The target was the AP2 domain.

Target sequence: MMKDFYIHRSAYHDGSTKGFRHGIKHKRHDCFRGDVRVLQRIDGKMVQISRMRKRFKTYEDAYAWARGFEYKE

Starting minibinder: MKYDVSPENIELAREVVASGLFPEKMRRKVTDREIAEMAAAIGNPKGVDFSDFSEEELEFYFYAQNVLEDLGIIPEQ

Structure prediction before any mutation:
Amino acid sequence: MMKDFYIHRSAYHDGSTKGFRHGIKHKRHDCFRGDVRVLQRIDGKMVQISRMRKRFKTYEDAYAWARGFEYKE
Amino acid sequence: MKYDVSPENIELAREVVASGLFPEKMRRKVTDREIAEMAAAIGNPKGVDFSDFSEEELEFYFYAQNVLEDLGIIPEQ
């Protein structure tokens, strides 16, 4: 019997948040983040147990890092 | 944990969705469930049970959480 777990892998553009309220939009950024979230079933609930992020200059590099991330058992 | 959300967090979630901070693929019609999920992330970010989430719902929820963190609305998770 194996524990249920799931690794969600993504990348996104890391943006400025200043001025958001009152209709002010943040400007685009040159930074991208890979984002890896590890989910595990604990007591019948699927919950996040770990998270790793890393910054890159390009979306492609951020996504490649997230796709290639190896969770250490 | 259940979605126990306030009207204030619902309105903030709607404002964030309308902000243009989401990628084009996520700017589709946002469901009431997705708004409630974002409002729950505002109010109780560590209590979410992902058991019934589809991959699409997970992608939206986690992106929404990233936006909320970048805006300073919630602490980094």

Nothing was measured in a lab: every structure and every effect below was a computational prediction.

## Round 1

Modelling E15R, L21E, D49S and E59V suggested far poorer binding than the starting design, which remained the parent sequence. R15 lost the salt bridge to target R21, and S49 lost a hydrogen bond to the backbone of target M46. Binder F50 and S51 also lost hydrogen bonds, so a loosened loop may have contributed. E21 and V59 only grazed the target.

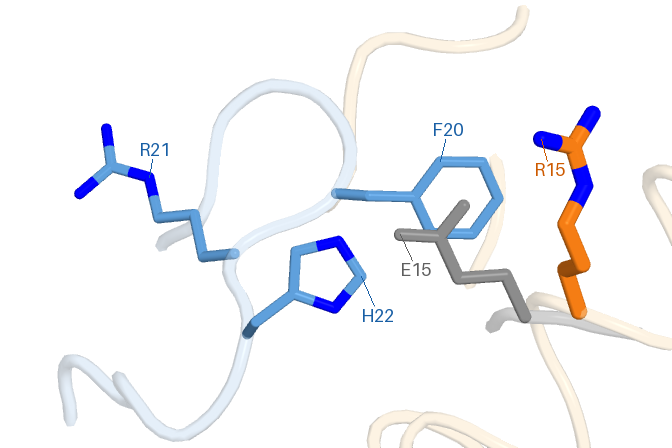
E15R with target F20, R21 and H22, showing the old side chain in gray, the new in orange and target residues in blue. Only one of the repeated predictions is pictured each time, with dashes for its possible hydrogen bonds; a bond that most other predictions lack is treated as absent in the text.

## Round 2

Predicted binding after S51E, L58R, F62L and D70A was far worse than the parent's. The variant could not be placed reliably. Binder L58 and F62 had both rested against target H8 and L39, a patch that may suit neither a charge nor a smaller side chain.

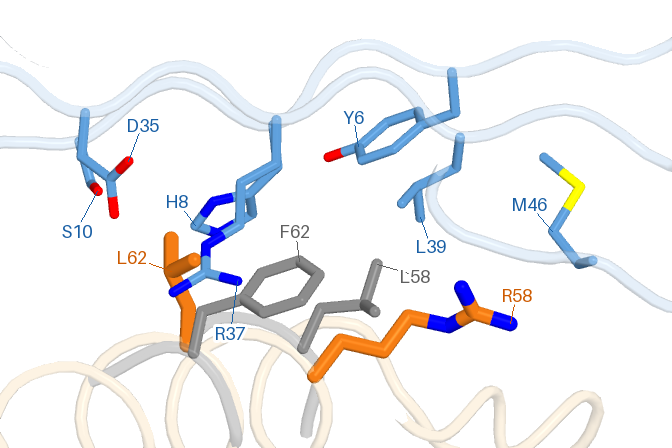
F62L and L58R overlaid on the parent's pose, with target Y6, H8, R37 and L39.

## Round 3

The F50I, Y63H variant was predicted to bind far more tightly and became the parent sequence. I50 kept contact with target M46 but left L39, while H63 lay against target Y12 as the tyrosine had. Binder Q65 gained packing against target R37, and binder D70 a hydrogen bond to target Y12. The smaller side chains may have let helix 4 seat better, though neither was tested alone.

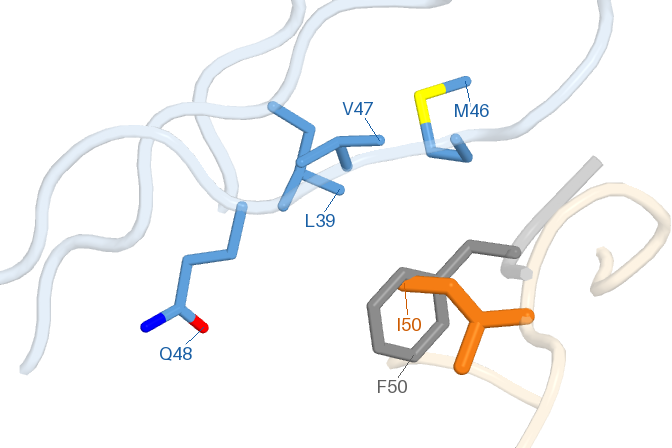
F50I with target L39, M46, V47 and Q48.

## Round 4

L21M with F62H sharply reduced predicted binding relative to the new parent. M21 moved from target G15 to T17. H62 kept target H8 and R37 but lost L39, plausibly because a polar ring is a poorer partner for leucine.

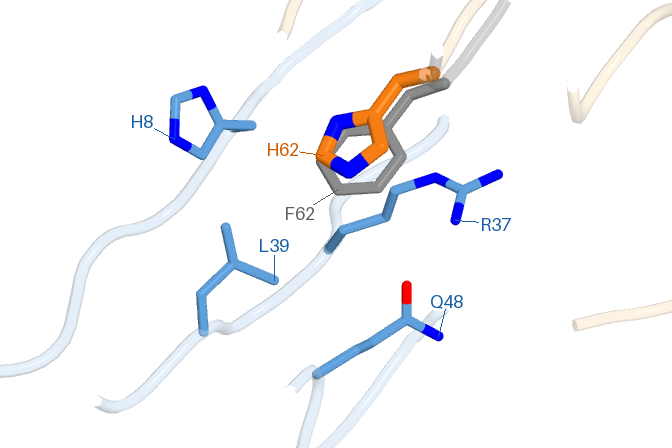
F62H with target H8, R37 and L39.

## Round 5

With N66V and D70Y, the binder's modelled grip was far worse. V66 still touched target Y12 but could not replace asparagine's hydrogen bonds to D35, R37 and R51. Y70 lay against target T17, giving up salt bridges to R33 and R53. Hydrophobic contact apparently could not substitute for this polar network.

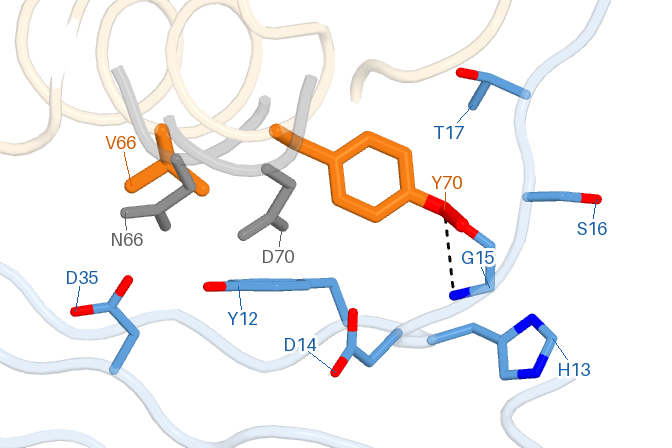
D70Y and N66V with target Y12, D14, T17 and D35.

## Round 6

What L58A and F62W did was greatly reduce predicted binding. No dependable pose emerged. Alanine probably could not reach target Y6 as leucine had, and tryptophan may have crowded target H8, R37 and L39.

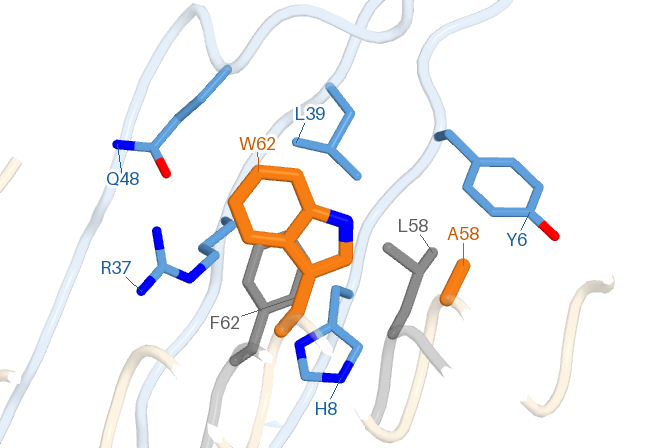
F62W and L58A with target Y6, H8, R37 and L39.

## Round 7

Modelling V16F, L58S, E76L and Q77E suggested much poorer binding. In the parent, V16 and L58 had touched target F20 and Y6, respectively, and E76 had paired with target R53. The variant's placement was too uncertain to show which change mattered.

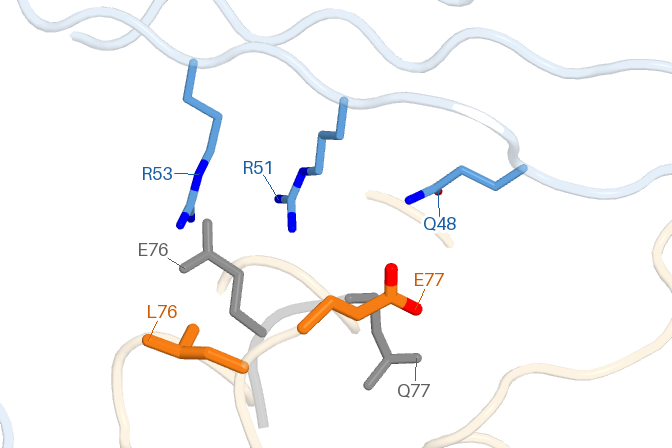
Q77E and E76L with target Q48, R51 and R53.

## Round 8

Predicted binding after L12A, I50R, E55I and Q77L fell far below the parent's, with no trustworthy pose. Binder L12 had leaned on target R21, and binder I50 on target M46. A charged arginine at that methionine contact was one possible cause.

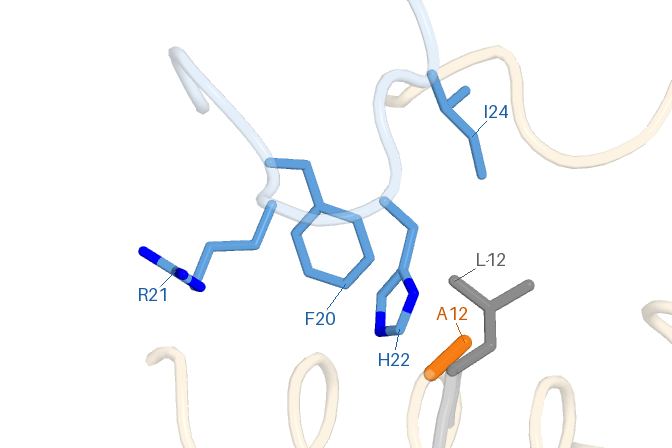
L12A with target F20, R21, H22 and I24.

## Round 9

The L12Y, D70H variant was predicted to be a far looser binder. The new tyrosine added contact with target F20. H70 engaged target D14, G15 and T17 but lacked aspartate's salt bridges, and binder E69 lost its own to target R53. The added contacts apparently did not repay those losses.

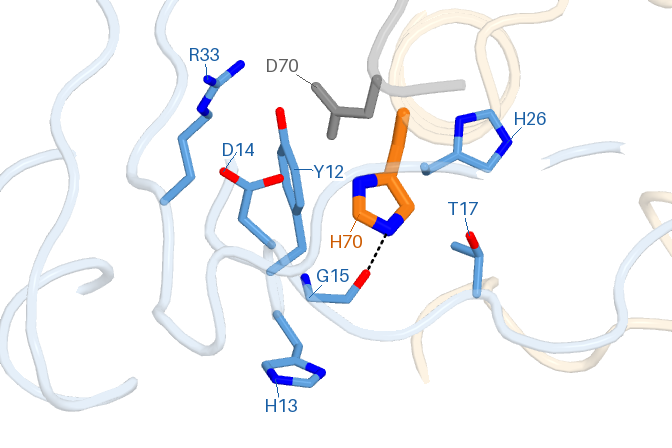
D70H with target D14, G15, T17 and R33.

## Round 10

E69D with I73L markedly lowered predicted binding. D69 kept the salt bridge to target R53 but lost R51, suggesting that reach mattered as well as charge. L73 also lost isoleucine's contact with target I24, so either mutation could have been responsible.

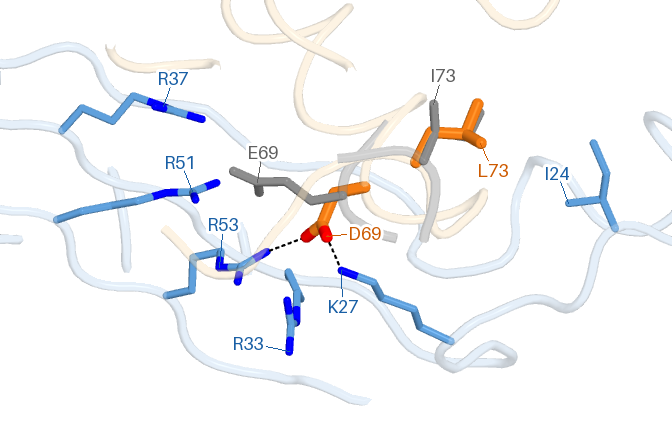
E69D and I73L with target I24, R51 and R53.

## Round 11

With L12A, L21S, L71I and E76M, the binder was expected to hold the target far less well. The small A12 and S21 made only faint contacts, and I71 kept target T17 and F20 but lost H26. M76 lay against target R53 but, being uncharged, could not keep the salt bridge.

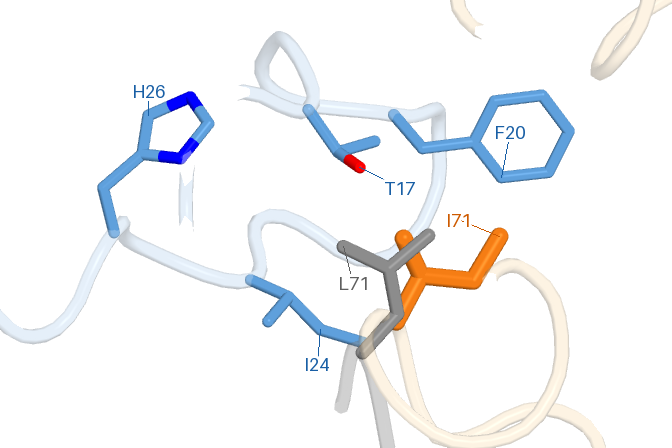
L71I with target T17, F20 and H26.

## Round 12

The net effect of L12E and D70K was to reduce predicted binding. Both formed new salt bridges, E12 with target R21 and K70 with target D14. These apparently did not offset losing D70's bridges to target R33 and R53, along with other helix 4 contacts.

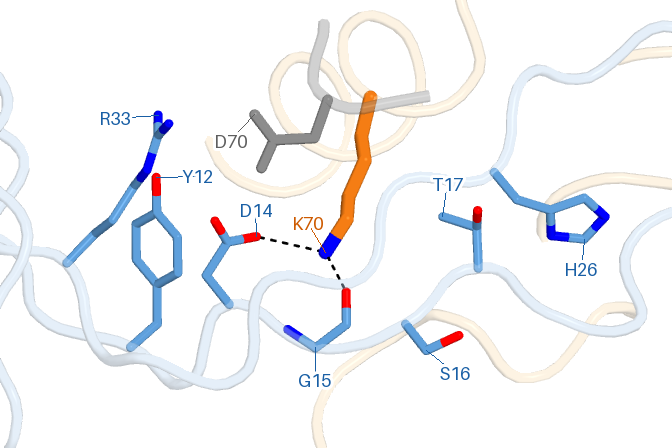
D70K with target D14, G15, T17 and R33.

## Round 13

Modelling N66E, D70K, I73L and Q77D suggested poorer binding. E66 traded asparagine's hydrogen bonds for others to target H8 and S10, and brought a probably unfavorable negative charge near target D35. K70 again gave up aspartate's salt bridges. L73 kept target I24, while D77's backbone bond switched from target Q48 to R53.

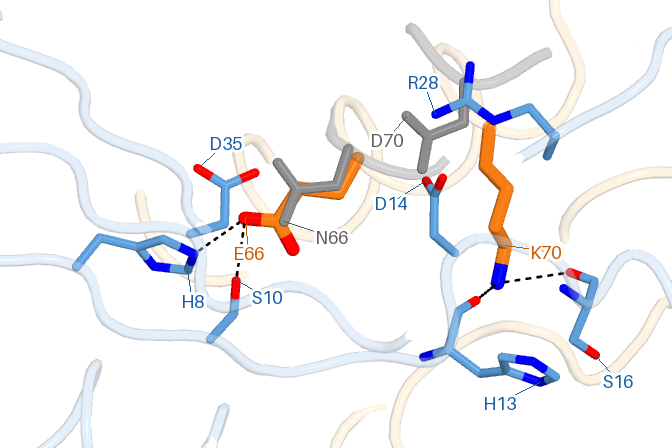
D70K and N66E with target H8, S10, D14 and D35.

## Round 14

Computed binding after L12Y, D49A, E69N and E76A was far worse than the parent's. No pose was reliable, but the removed acids had paired with target K45, R51 and R53, making lost charge complementarity a likely cause.

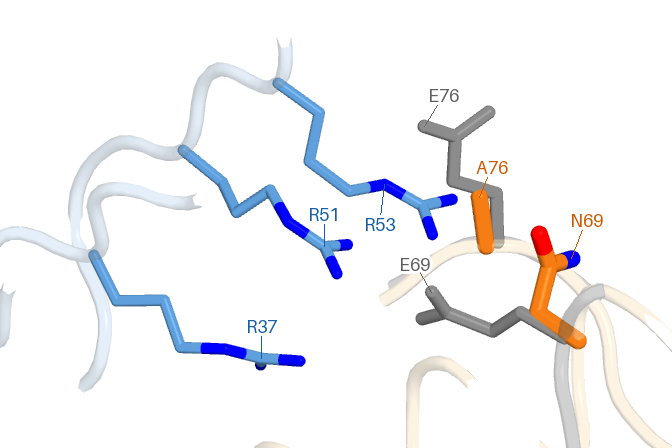
E69N and E76A overlaid on the parent's pose, with target R37, R51 and R53.

## Round 15

The L12K, E15V, E55I, L58A variant was predicted to bind much more loosely. It replaced both binder residues touching target R21 and shortened the leucine against target Y6. Without a settled pose, the contacts could not identify the cause.

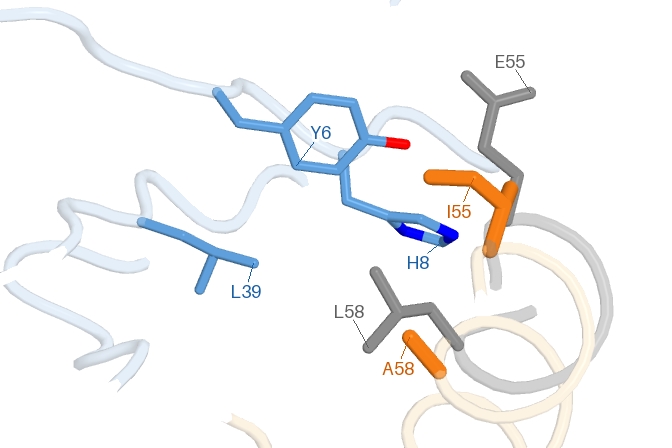
E55I and L58A overlaid on the parent's pose, with target Y6, H8 and L39.

## Round 16

M1L, E15R, V16L and E34M together improved predicted binding, and this variant became the parent sequence. None of the new residues touched the target steadily, and helix 1 lost its contacts with target F20 and R21. Binder D70 and L71 gained packing against target D14 and S16, respectively, but the contacts did not clearly explain the gain. E15R had also appeared in round 1, so its own effect remained unresolved.

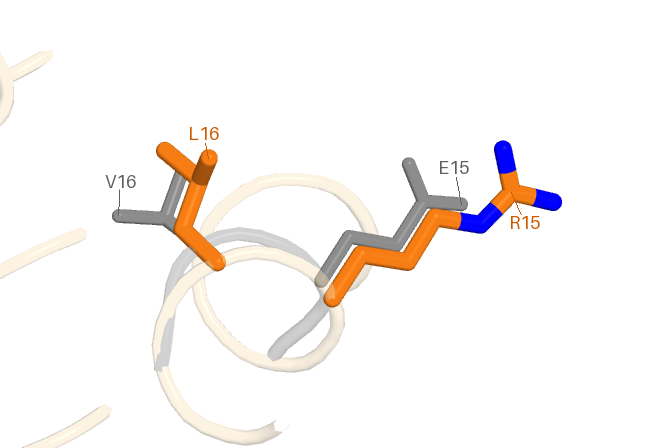
E15R and V16L, with the old binder overlaid on the new pose and no target residue near enough to draw.

## Round 17

With D49E, E69M, I73Y and Q77F, the modelled grip was worse than the new parent's. E49 kept its charge yet lost the salt bridge to target K45, and neutral M69 lost those to target R51 and R53. Y73 made no lasting contact, and F77's extra backbone bond to target R51 apparently did not compensate.

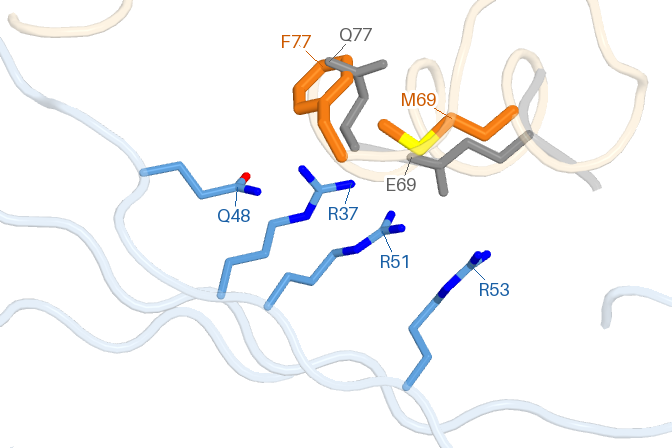
E69M and Q77F with target Q48, R51 and R53.

## Round 18

What L12F and L58Q did was cut predicted binding sharply. Binder position 12 made no steady contact before or after. Q58 hydrogen-bonded to target Y6, but the binder shifted and its F62 left target L39. L58 had only brushed target H8 and L39, so it may have mattered more for positioning helix 4.

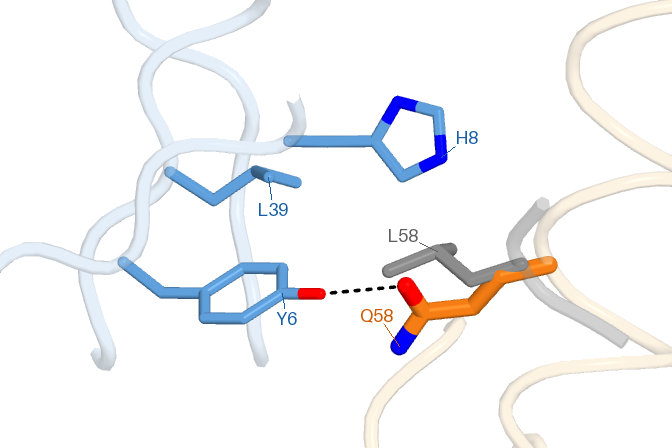
L58Q with target Y6, H8 and L39.

## Round 19

Modelling L21Q, Q65M, D70N and I73V suggested far poorer binding. The pose moved, Q21 left target G15, and M65 lost the hydrogen bond to target R37. N70, similar to aspartate in shape but neutral, lost the salt bridges to target R33 and R53, consistent with a need for negative charge there.

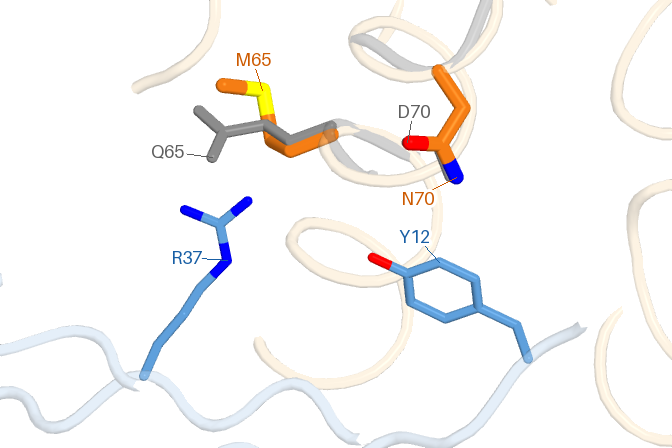
D70N and Q65M with target Y12 and R37, the old binder overlaid on the new pose.

## Resulting design

The best design carried F50I and Y63H from round 3, plus M1L, E15R, V16L and E34M from round 16. It was predicted to bind far better than the start, with a confidently modelled interface.

Final sequence: LKYDVSPENIELARRLVASGLFPEKMRRKVTDRMIAEMAAAIGNPKGVDISDFSEEELEFYFHAQNVLEDLGIIPEQ

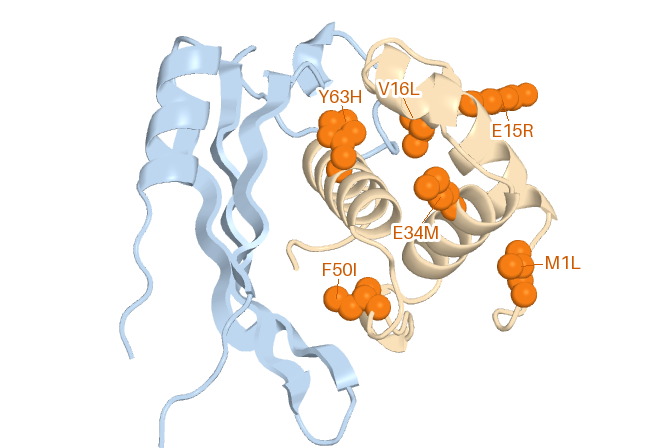
The whole final complex, with the target in pale blue, the binder in pale orange and side chains that differ from the start as orange spheres.

## What the predictions favored

The predictions favored an interface carried by binder helix 4 against the target's strands. Mutations always came in groups, so individual preferences were inferred. At binder position 62, phenylalanine suited target H8, R37 and L39, while histidine at 63 lay against target Y12, a contact many poorer variants lost. The neutral amides of binder Q65 and N66 hydrogen-bonded to target R37, with N66 also reaching D35 and R51.

Acids were favored opposite the target's basic residues: binder D49 for target K45, E69 for R51 and R53, D70 for R33 and R53, and E76 for R53. Hydrophobic binder I50 suited target M46, and every variant replacing binder L58 fared worse. Helix 1 contacts with target F20 and R21 appeared dispensable.

The predictions argued against neutralizing those acids, changing their length at 49 or 69, resizing F62, or putting small or polar residues at 58. They also disfavored replacing binder D70, even though its closeness to target D14 looked like a repulsion worth removing.